# Reviewing a minibinder against an Enterobacter DUF2000 protein

The target is a DUF2000 family protein from Enterobacter, possibly a single domain of it: MKKIVVIVDRNVETGRIANAIAHCIAGINITDYDEYETSNGITCTLSYHPIIILSEKNKNQVKNALIKADEAKLEYSFFASTMWRETPEEQVAETKSTSFDDLEVIACSIYGESEEVDKIARKFSLYR

The starting design is a 63-residue minibinder: SDEEEIIIPIDDKSDLTLIAQLVLASGSPVSYFRDGDRYYLSFYGKRNGKRVRVYYDITKLYQ

The predicted pose of the binder on its target:
């Protein structure tokens, strides 16, 4: 059974977290689906993978989760503060000019087998 | 135009898991933008088999 976790910096404003979550999820390439309907009648294809949103106050721990996901060969994505720029061109340029050690990672998403994801995710608390 | 647009308000962080699920299911690019005093996330969905541009108004999450 596979799952997705998103780990967010809980010190970041909730509206910015919503943006970061959306982009982290869009960065994972998953095609499984079922049909899902919102309360006002919009149907979407729903991936049948659990999505759990976790939080952390120490931004270095969010980044460490990414490092662990990469080492474990899991699929992952992230959203950094440099990605809040106005245009895609500015976002790419700013990110390219910044080393990973200097990036402020706001959120990450990690996808894979539940057991492997949980080895990384179990220390984080739910985002409330 | 044939393309329908819908605005859905998002009132609090309890809705964020649903947004994540819908973004995942849509498979479409996500846009984030501000229009006046309001903030939006948008991506495509479907309604009755037709593509719909959905705008999630996330302004209240900044309060």
């Amino acid at each position: 059974m596979k799952k997705i976790v998103v780990i967010v910096d809980r010190n970041v404003e909730t509206g910015r977290i919503a943006n970061a979550i959306a982009h982290c999820i869009a960065g994972i390439n998953i095609t499984d689906y079922d049909e899902y309907e919102t309360s006002n009648g919009i149907t979407c294809t729903l991936s049948y993978h659990p999505i759990i949103i976790l939080s952390e106050k120490n931004k270095n721990q969010v980044k460490n989760a990414l490092i662990k996901a990469d080492e474990a060969k899991l699929e992952y994505s992230f959203f950094a503060s440099t990605m809040w720029r106005e245009t895609p061109e500015e976002q790419v340029a700013e990110t390219k000019s910044t080393s990973f050690d200097d990036l402020e990672v706001i959120a990450c998403s990690i996808y894979g087998e539940s057991e492997e994801v949980d080895k990384i995710a179990r220390k984080f608390s739910l985002y409330r | 135009s044939d393309e329908e647009e819908i605005i859905i308000p998002i009132d609090d962080k309890s809705d964020l898991t649903l947004i994540a699920q819908l973004v995942l299911a849509s498979g479409s690019p996500v846009s984030y933008f501000r229009d006046g005093d309001r903030y939006y996330l948008s991506f495509y969905g479907k309604r009755n088999g037709k593509r719909v541009r959905v705008y999630y108004d996330i302004t209240k999450l900044y309060q």

The site centres on a target helix running from Thr14 to Ala26, flanked by the strand holding Ile51 to Ile53 and by the terminal Tyr127 and Arg128. The binder meets it with a helix, part of a sheet and a loop near its own C-terminus. All structures and binding outcomes here are predicted, and none is measured. Each design is built on the best so far, the baseline, and compared with it.

## The terminal loop and the sheet

The first swap is binder tyrosine 62 to phenylalanine, where the ring lies against target Glu13 and Gly15. Computed binding goes up sharply, and this becomes the baseline. Phenylalanine keeps both contacts, so the gain may come from shedding a hydroxyl that is costly to bury.

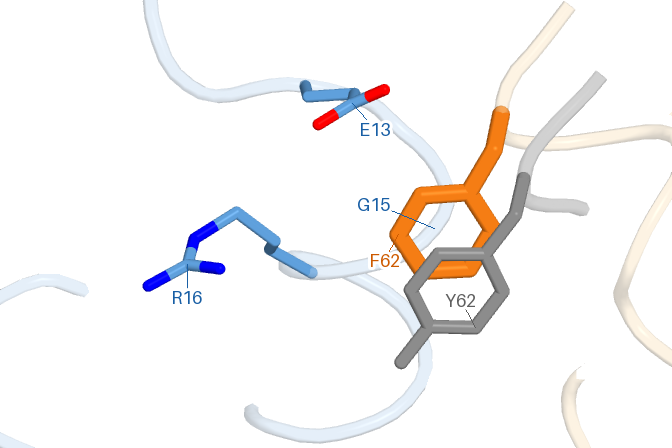
Tyrosine 62 to phenylalanine beside target Glu13, Gly15 and Arg16, with the old side chain gray, the new one orange and target residues blue. Only one of the repeated predictions is pictured each time, with dashes for its possible hydrogen bonds; the text follows the consensus of the predictions, so the two can differ.

Binder tyrosine 39 to arginine changes a strand position with no steady target contact. The swap is expected to hurt. Arginine finds no partner either, and binder Leu41 loses target Ala22, which hints at an indirect effect through the sheet.

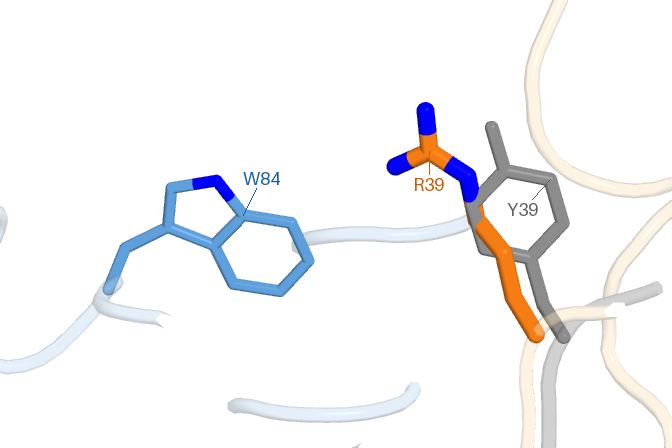
Tyrosine 39 to arginine, shown with target Trp84.

## The faces over the target helix

The next design combines binder alanine 20 to glutamate with leucine 41 to alanine. The alanine sits against target Ile25 and Ile51, and the leucine covers Ala18, Asn19 and Ala22. Predicted affinity decreases greatly, and no reliable complex emerges. A charge among isoleucines or the loss of leucine's bulk could each be responsible.

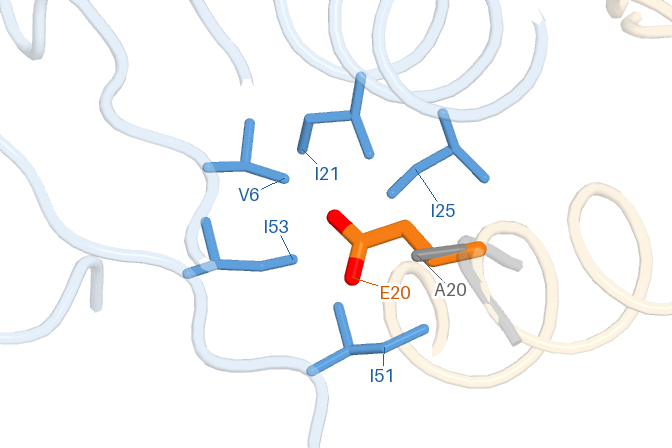
Alanine 20 to glutamate, overlaid on the earlier pose, near target Ile21, Ile25, Ile51 and Ile53.

Binder alanine 20 to isoleucine comes with valine 23 to phenylalanine, at a position touching target Ala22, Ile25 and Ala26. The pair is predicted to diminish binding severely, leaving the docking uncertain. Both side chains stay hydrophobic but grow, so crowding is a plausible cause.

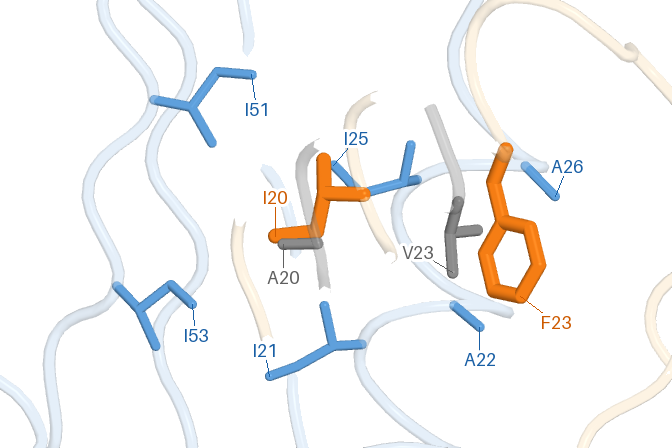
Alanine 20 to isoleucine and valine 23 to phenylalanine, with target Ala22, Ile25, Ala26 and Ile51.

Binder lysine 13 to tryptophan is paired with tyrosine 32 to threonine. The lysine lies along target Tyr127 and Arg128 and hydrogen-bonds to the latter's backbone, while the tyrosine rests on Asn19. Predicted binding is much reduced, with no trustworthy placement. Tryptophan may be unable to reproduce the lysine's bond, though either swap could contribute.

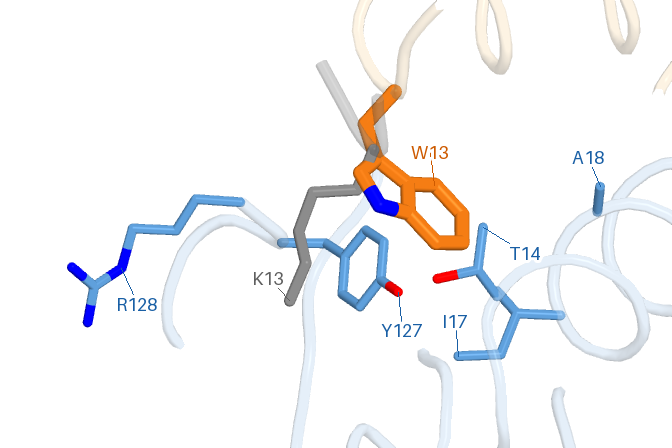
Lysine 13 to tryptophan near target Thr14, Tyr127 and Arg128.

## The sheet and the edge of the site

Binder arginine 47 to lysine and tyrosine 56 to leucine alter two strand residues that lack steady target contacts. Predicted affinity increases, and both enter the baseline. Lys47 grazes target Asn40 and Gly41, while Leu56 stays out of contact. Elsewhere, binder Leu61 gains packing on target Gly15 and binder Leu24 loses target Ile51. These small shifts do not explain the gain.

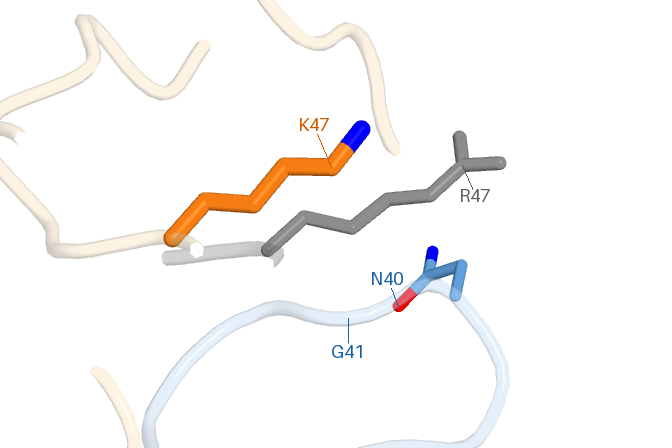
Arginine 47 to lysine beside target Asn40 and Gly41.

Binder lysine 47 to serine alters that glancing contact, alongside leucine 61 to asparagine. The leucine rests on target Thr14 and Gly15 and shares a backbone hydrogen bond with Gly15. Computed binding goes down. Ser47 has no steady contact, and Asn61 keeps the bond and Thr14 but loses the Gly15 packing. A polar side chain may cover this spot less well.

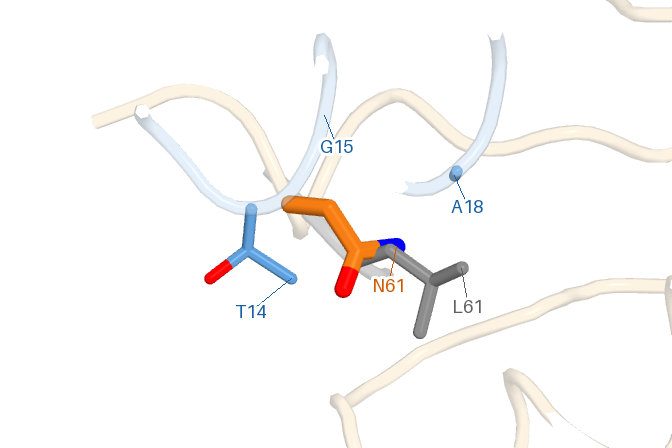
Leucine 61 to asparagine near target Thr14, Gly15 and Ala18.

Binder tyrosine 32 to serine removes the ring lying on target Asn19. Predicted binding is essentially unchanged, and the baseline keeps tyrosine. Serine hydrogen-bonds to Asn19, apparently an even trade. The ring thus looks dispensable, which casts more suspicion on tryptophan 13 in the earlier pair.

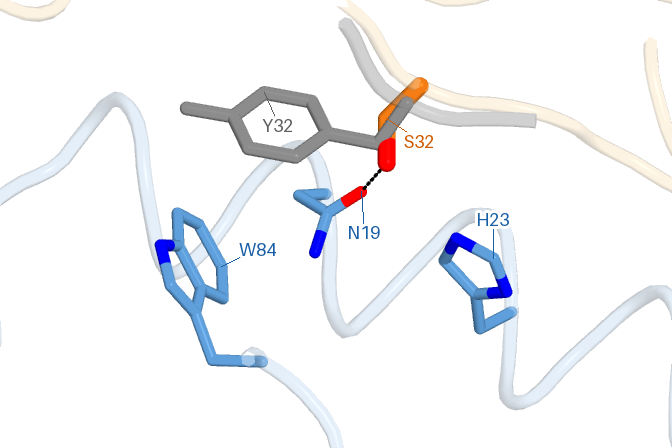
Tyrosine 32 to serine, with target Asn19, His23 and Trp84.

Binder isoleucine 58 to aspartate and phenylalanine 62 to aspartate change the terminal loop. The isoleucine only brushes target Gly15, whereas the ring covers Glu13 and Gly15. Together they are expected to hurt badly, and the binder has no dependable position. Two negative charges near target Glu13 could repel it while stripping away nonpolar cover.

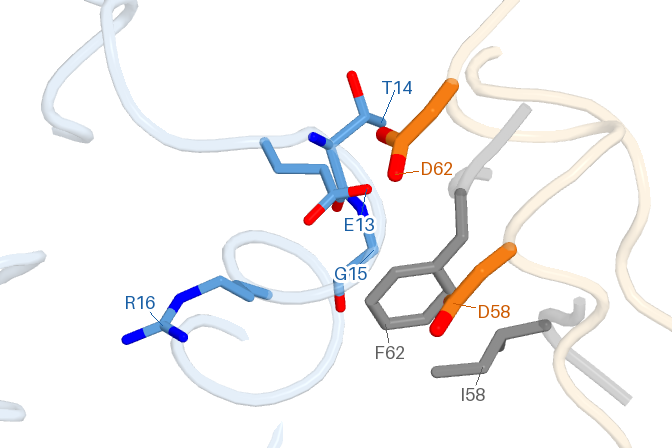
Isoleucine 58 to aspartate and phenylalanine 62 to aspartate, overlaid on the earlier pose, by target Glu13, Thr14, Gly15 and Arg16.

## The binder helix

Binder threonine 17 to tyrosine joins glutamine 21 to tyrosine. The threonine lightly touches target Ile51 and Ile53, and the glutamine skims Cys44, Thr45 and Ile51. This design is predicted to boost binding and becomes the baseline. Tyr17 lies against target Ile52 and Ile53 and hydrogen-bonds to the Ile53 backbone. Tyr21 both packs against Ile51 and bonds to its backbone. Tyrosine probably suits this strand because its ring covers hydrophobic side chains while its hydroxyl can reach exposed backbone, though the credit cannot be divided between the two.

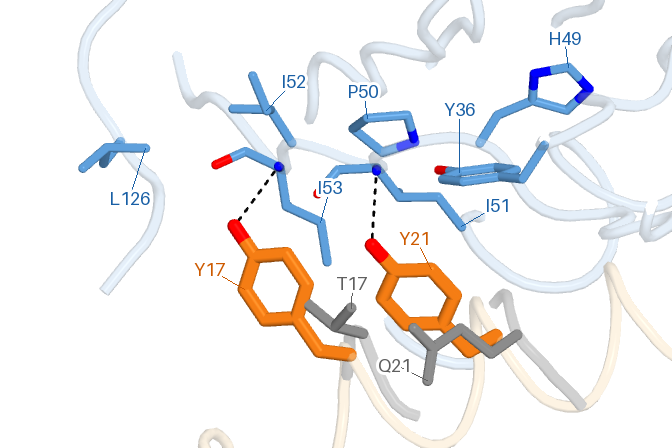
Threonine 17 to tyrosine and glutamine 21 to tyrosine along target Pro50, Ile51, Ile52 and Ile53.

Binder valine 23 to proline comes with leucine 24 to valine. The original valine meets target Ala22, Ile25 and Ala26, and the leucine reaches Ile4, Ile25, Ile30 and Ile51. Computed binding goes down steeply, without a credible docked structure. Proline may distort the helix, and valine may fall short of the isoleucine cluster.

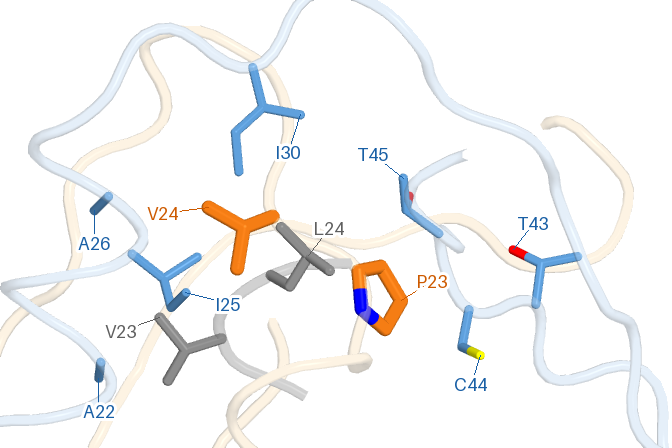
Valine 23 to proline and leucine 24 to valine near target Ala22, Ile25, Ala26 and Ile30.

Binder lysine 13 to tyrosine replaces the side chain touching target Thr14, Tyr127 and Arg128. Predicted affinity decreases. Tyrosine only grazes Thr14 and Arg128, and the bond to the Arg128 backbone disappears. As the tryptophan design also suggests, the target's chain end seems to prefer a flexible, positive side chain to a ring.

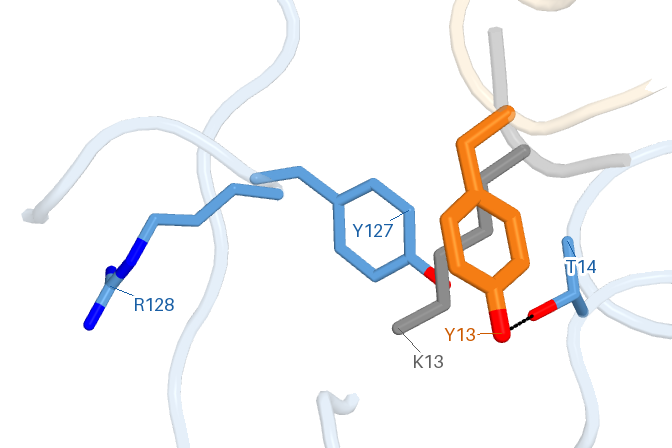
Lysine 13 to tyrosine beside target Thr14, Tyr127 and Arg128.

Binder tyrosine 17 to aspartate takes the ring off target Ile52 and Ile53, while alanine 20 to leucine enlarges the residue facing Ile51. Predicted binding is reduced. Asp17 hardly reaches Ile53 and loses the hydrogen bond. Leu20 touches target Ile21, Ile25, Ile51 and Ile53, but binder Val23, Leu24 and Leu41 each lose a contact. The leucine may be propping the surfaces apart.

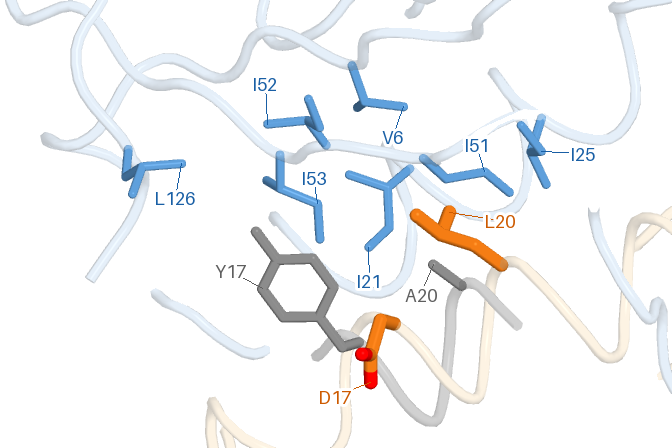
Tyrosine 17 to aspartate and alanine 20 to leucine among target Ile21, Ile25, Ile51, Ile52 and Ile53.

## Where the binder helix and sheet meet the target

Binder leucine 16 to isoleucine accompanies leucine 41 to methionine. The first leucine touches target Ala18, Ile21 and Tyr127, and the second Ala18, Asn19 and Ala22. The swaps are predicted to diminish binding greatly. Met41 keeps all those partners, but Ile16 retains only Tyr127. That points tentatively to position 16, where branching close to the backbone may spoil the fit.

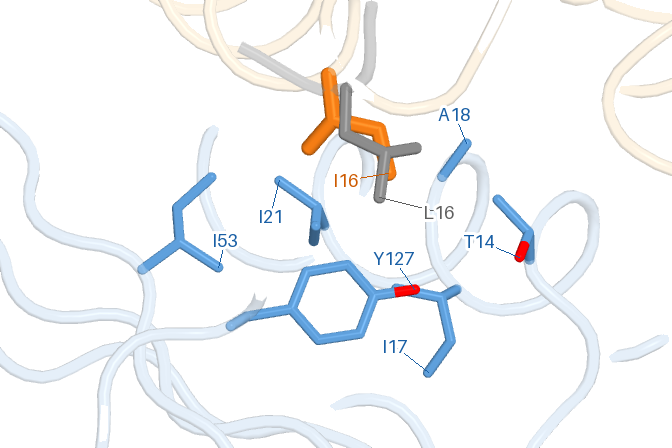
Leucine 16 to isoleucine near target Ala18, Ile21 and Tyr127.

Binder leucine 41 to glutamate, on its own, puts a charge over target Ala18, Asn19 and Ala22. It is expected to hurt. Glutamate keeps Asn19 and Ala22 but loses Ala18, and binder Val30 loses its backbone hydrogen bond with target His23. The alanine-rich surface likely offers nothing to offset burying a carboxylate.

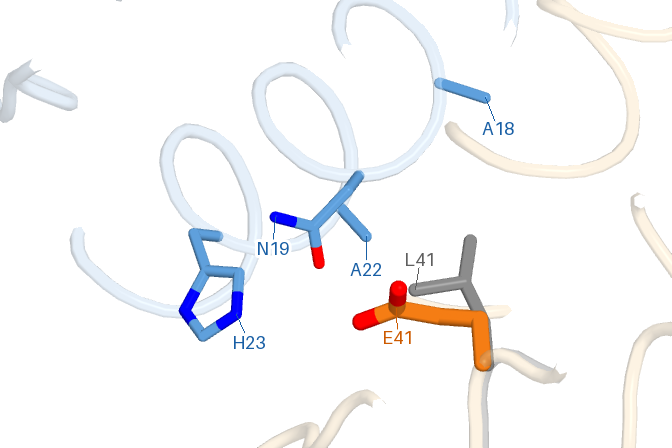
Leucine 41 to glutamate over target Ala18, Asn19, Ala22 and His23.

Binder leucine 24 to alanine shortens the residue in the target's isoleucine cluster, and leucine 41 to arginine replaces the one covering target Ala18, Asn19 and Ala22. Predicted affinity decreases drastically, and no convincing complex forms. Weakening two hydrophobic contacts at once probably accounts for it.

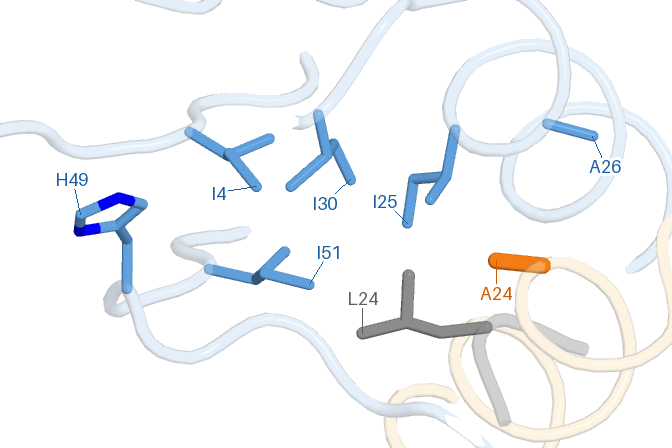
Leucine 24 to alanine, with target Ile4, Ile25, Ile30 and Ile51.

## The loops and the target strand

Binder valine 30 to serine is combined with isoleucine 58 to leucine. The valine rests on target Ala22 and has the backbone bond with His23, while the isoleucine brushes Gly15. Predicted binding is heavily reduced. Ser30 scarcely touches Ala22 and loses the bond, although Leu58 gains target Ala18. Binder Tyr17 and Tyr21 also lose their hydrogen bonds, suggesting that the whole binder shifts.

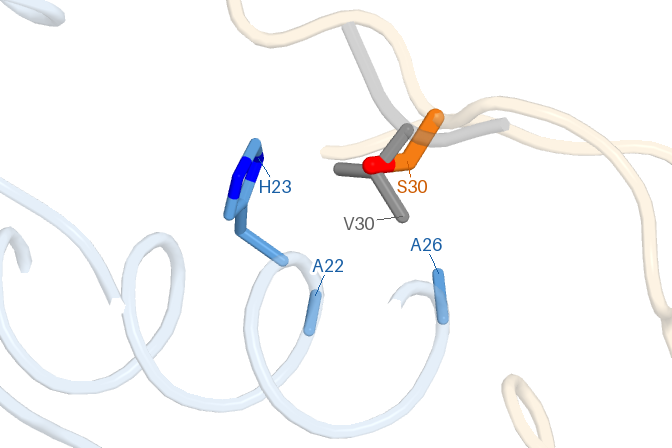
Valine 30 to serine near target Ala22, His23 and Ala26.

Binder aspartate 12 to serine changes a loop residue with no steady contact, and tyrosine 21 to glutamine removes the ring bonded to target Ile51. Computed binding goes down. Ser12 stays out of contact, and Gln21 trades Ile51 for a backbone hydrogen bond with target Thr45. Binder Tyr17 loses target Ile52 and its bond to Ile53, so the tyrosines may support each other.

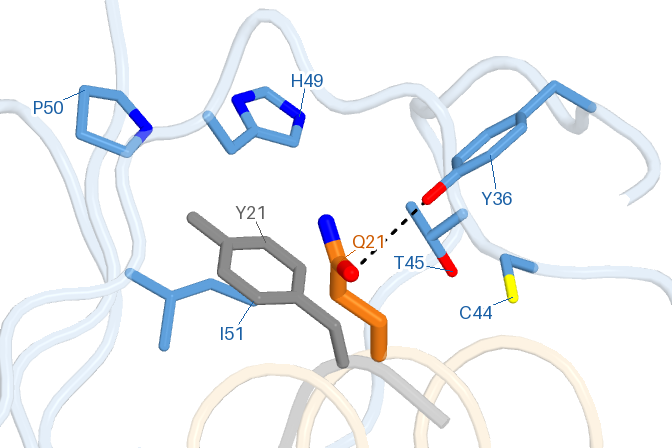
Tyrosine 21 to glutamine, with target Cys44, Thr45, Pro50 and Ile51.

Binder valine 30 to leucine, at target Ala22 and His23, comes with phenylalanine 62 to methionine, at target Glu13 and Gly15. The pair is expected to hurt considerably. Leu30 packs against both its partners but loses the backbone bond, and Met62 keeps only Gly15. Shape seems to matter beyond hydrophobicity at one or both positions.

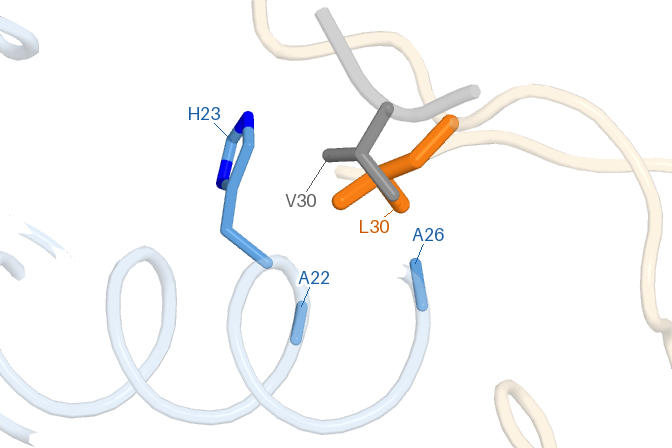
Valine 30 to leucine beside target Ala22, His23 and Ala26.

## The whole interface

The best design carries Tyr17, Tyr21, Lys47, Leu56 and Phe62. Its predicted binding is greatly improved over the start, and its interface is modelled with confidence.

Its sequence is: SDEEEIIIPIDDKSDLYLIAYLVLASGSPVSYFRDGDRYYLSFYGKKNGKRVRVYLDITKLFQ

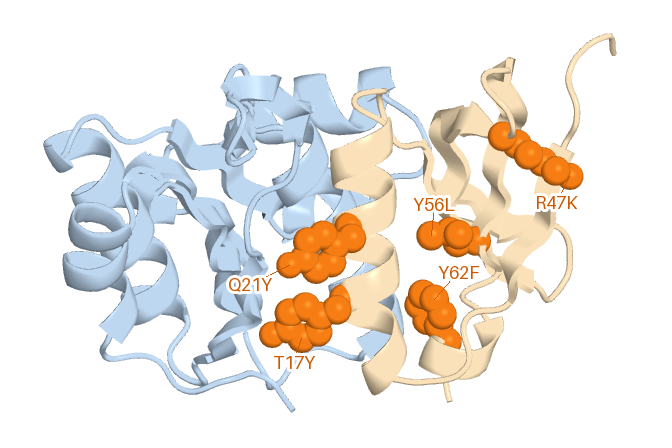
The final complex, with the target pale blue, the binder pale orange and side chains that differ from the start as orange spheres.

The predictions favor close-fitting nonpolar side chains over the target helix and neighbouring isoleucines: binder Leu16, Ala20, Val23, Leu24, Val30 and Leu41. Most were changed only in pairs, so their individual importance is less certain. Around that core, they favor Tyr17 and Tyr21 against the target strand, Lys13 at the target's C-terminus, and Leu61 and Phe62 over the start of the target helix. Binder position 32 accepts tyrosine or serine against target Asn19.

They argue against charge at binder positions 20, 41 and 62, extra bulk at 20 and 23, a shorter residue at 24, proline in the helix and rings at 13. Even conservative swaps in the core, or changes away from it such as at binder Tyr39, can lower predicted affinity.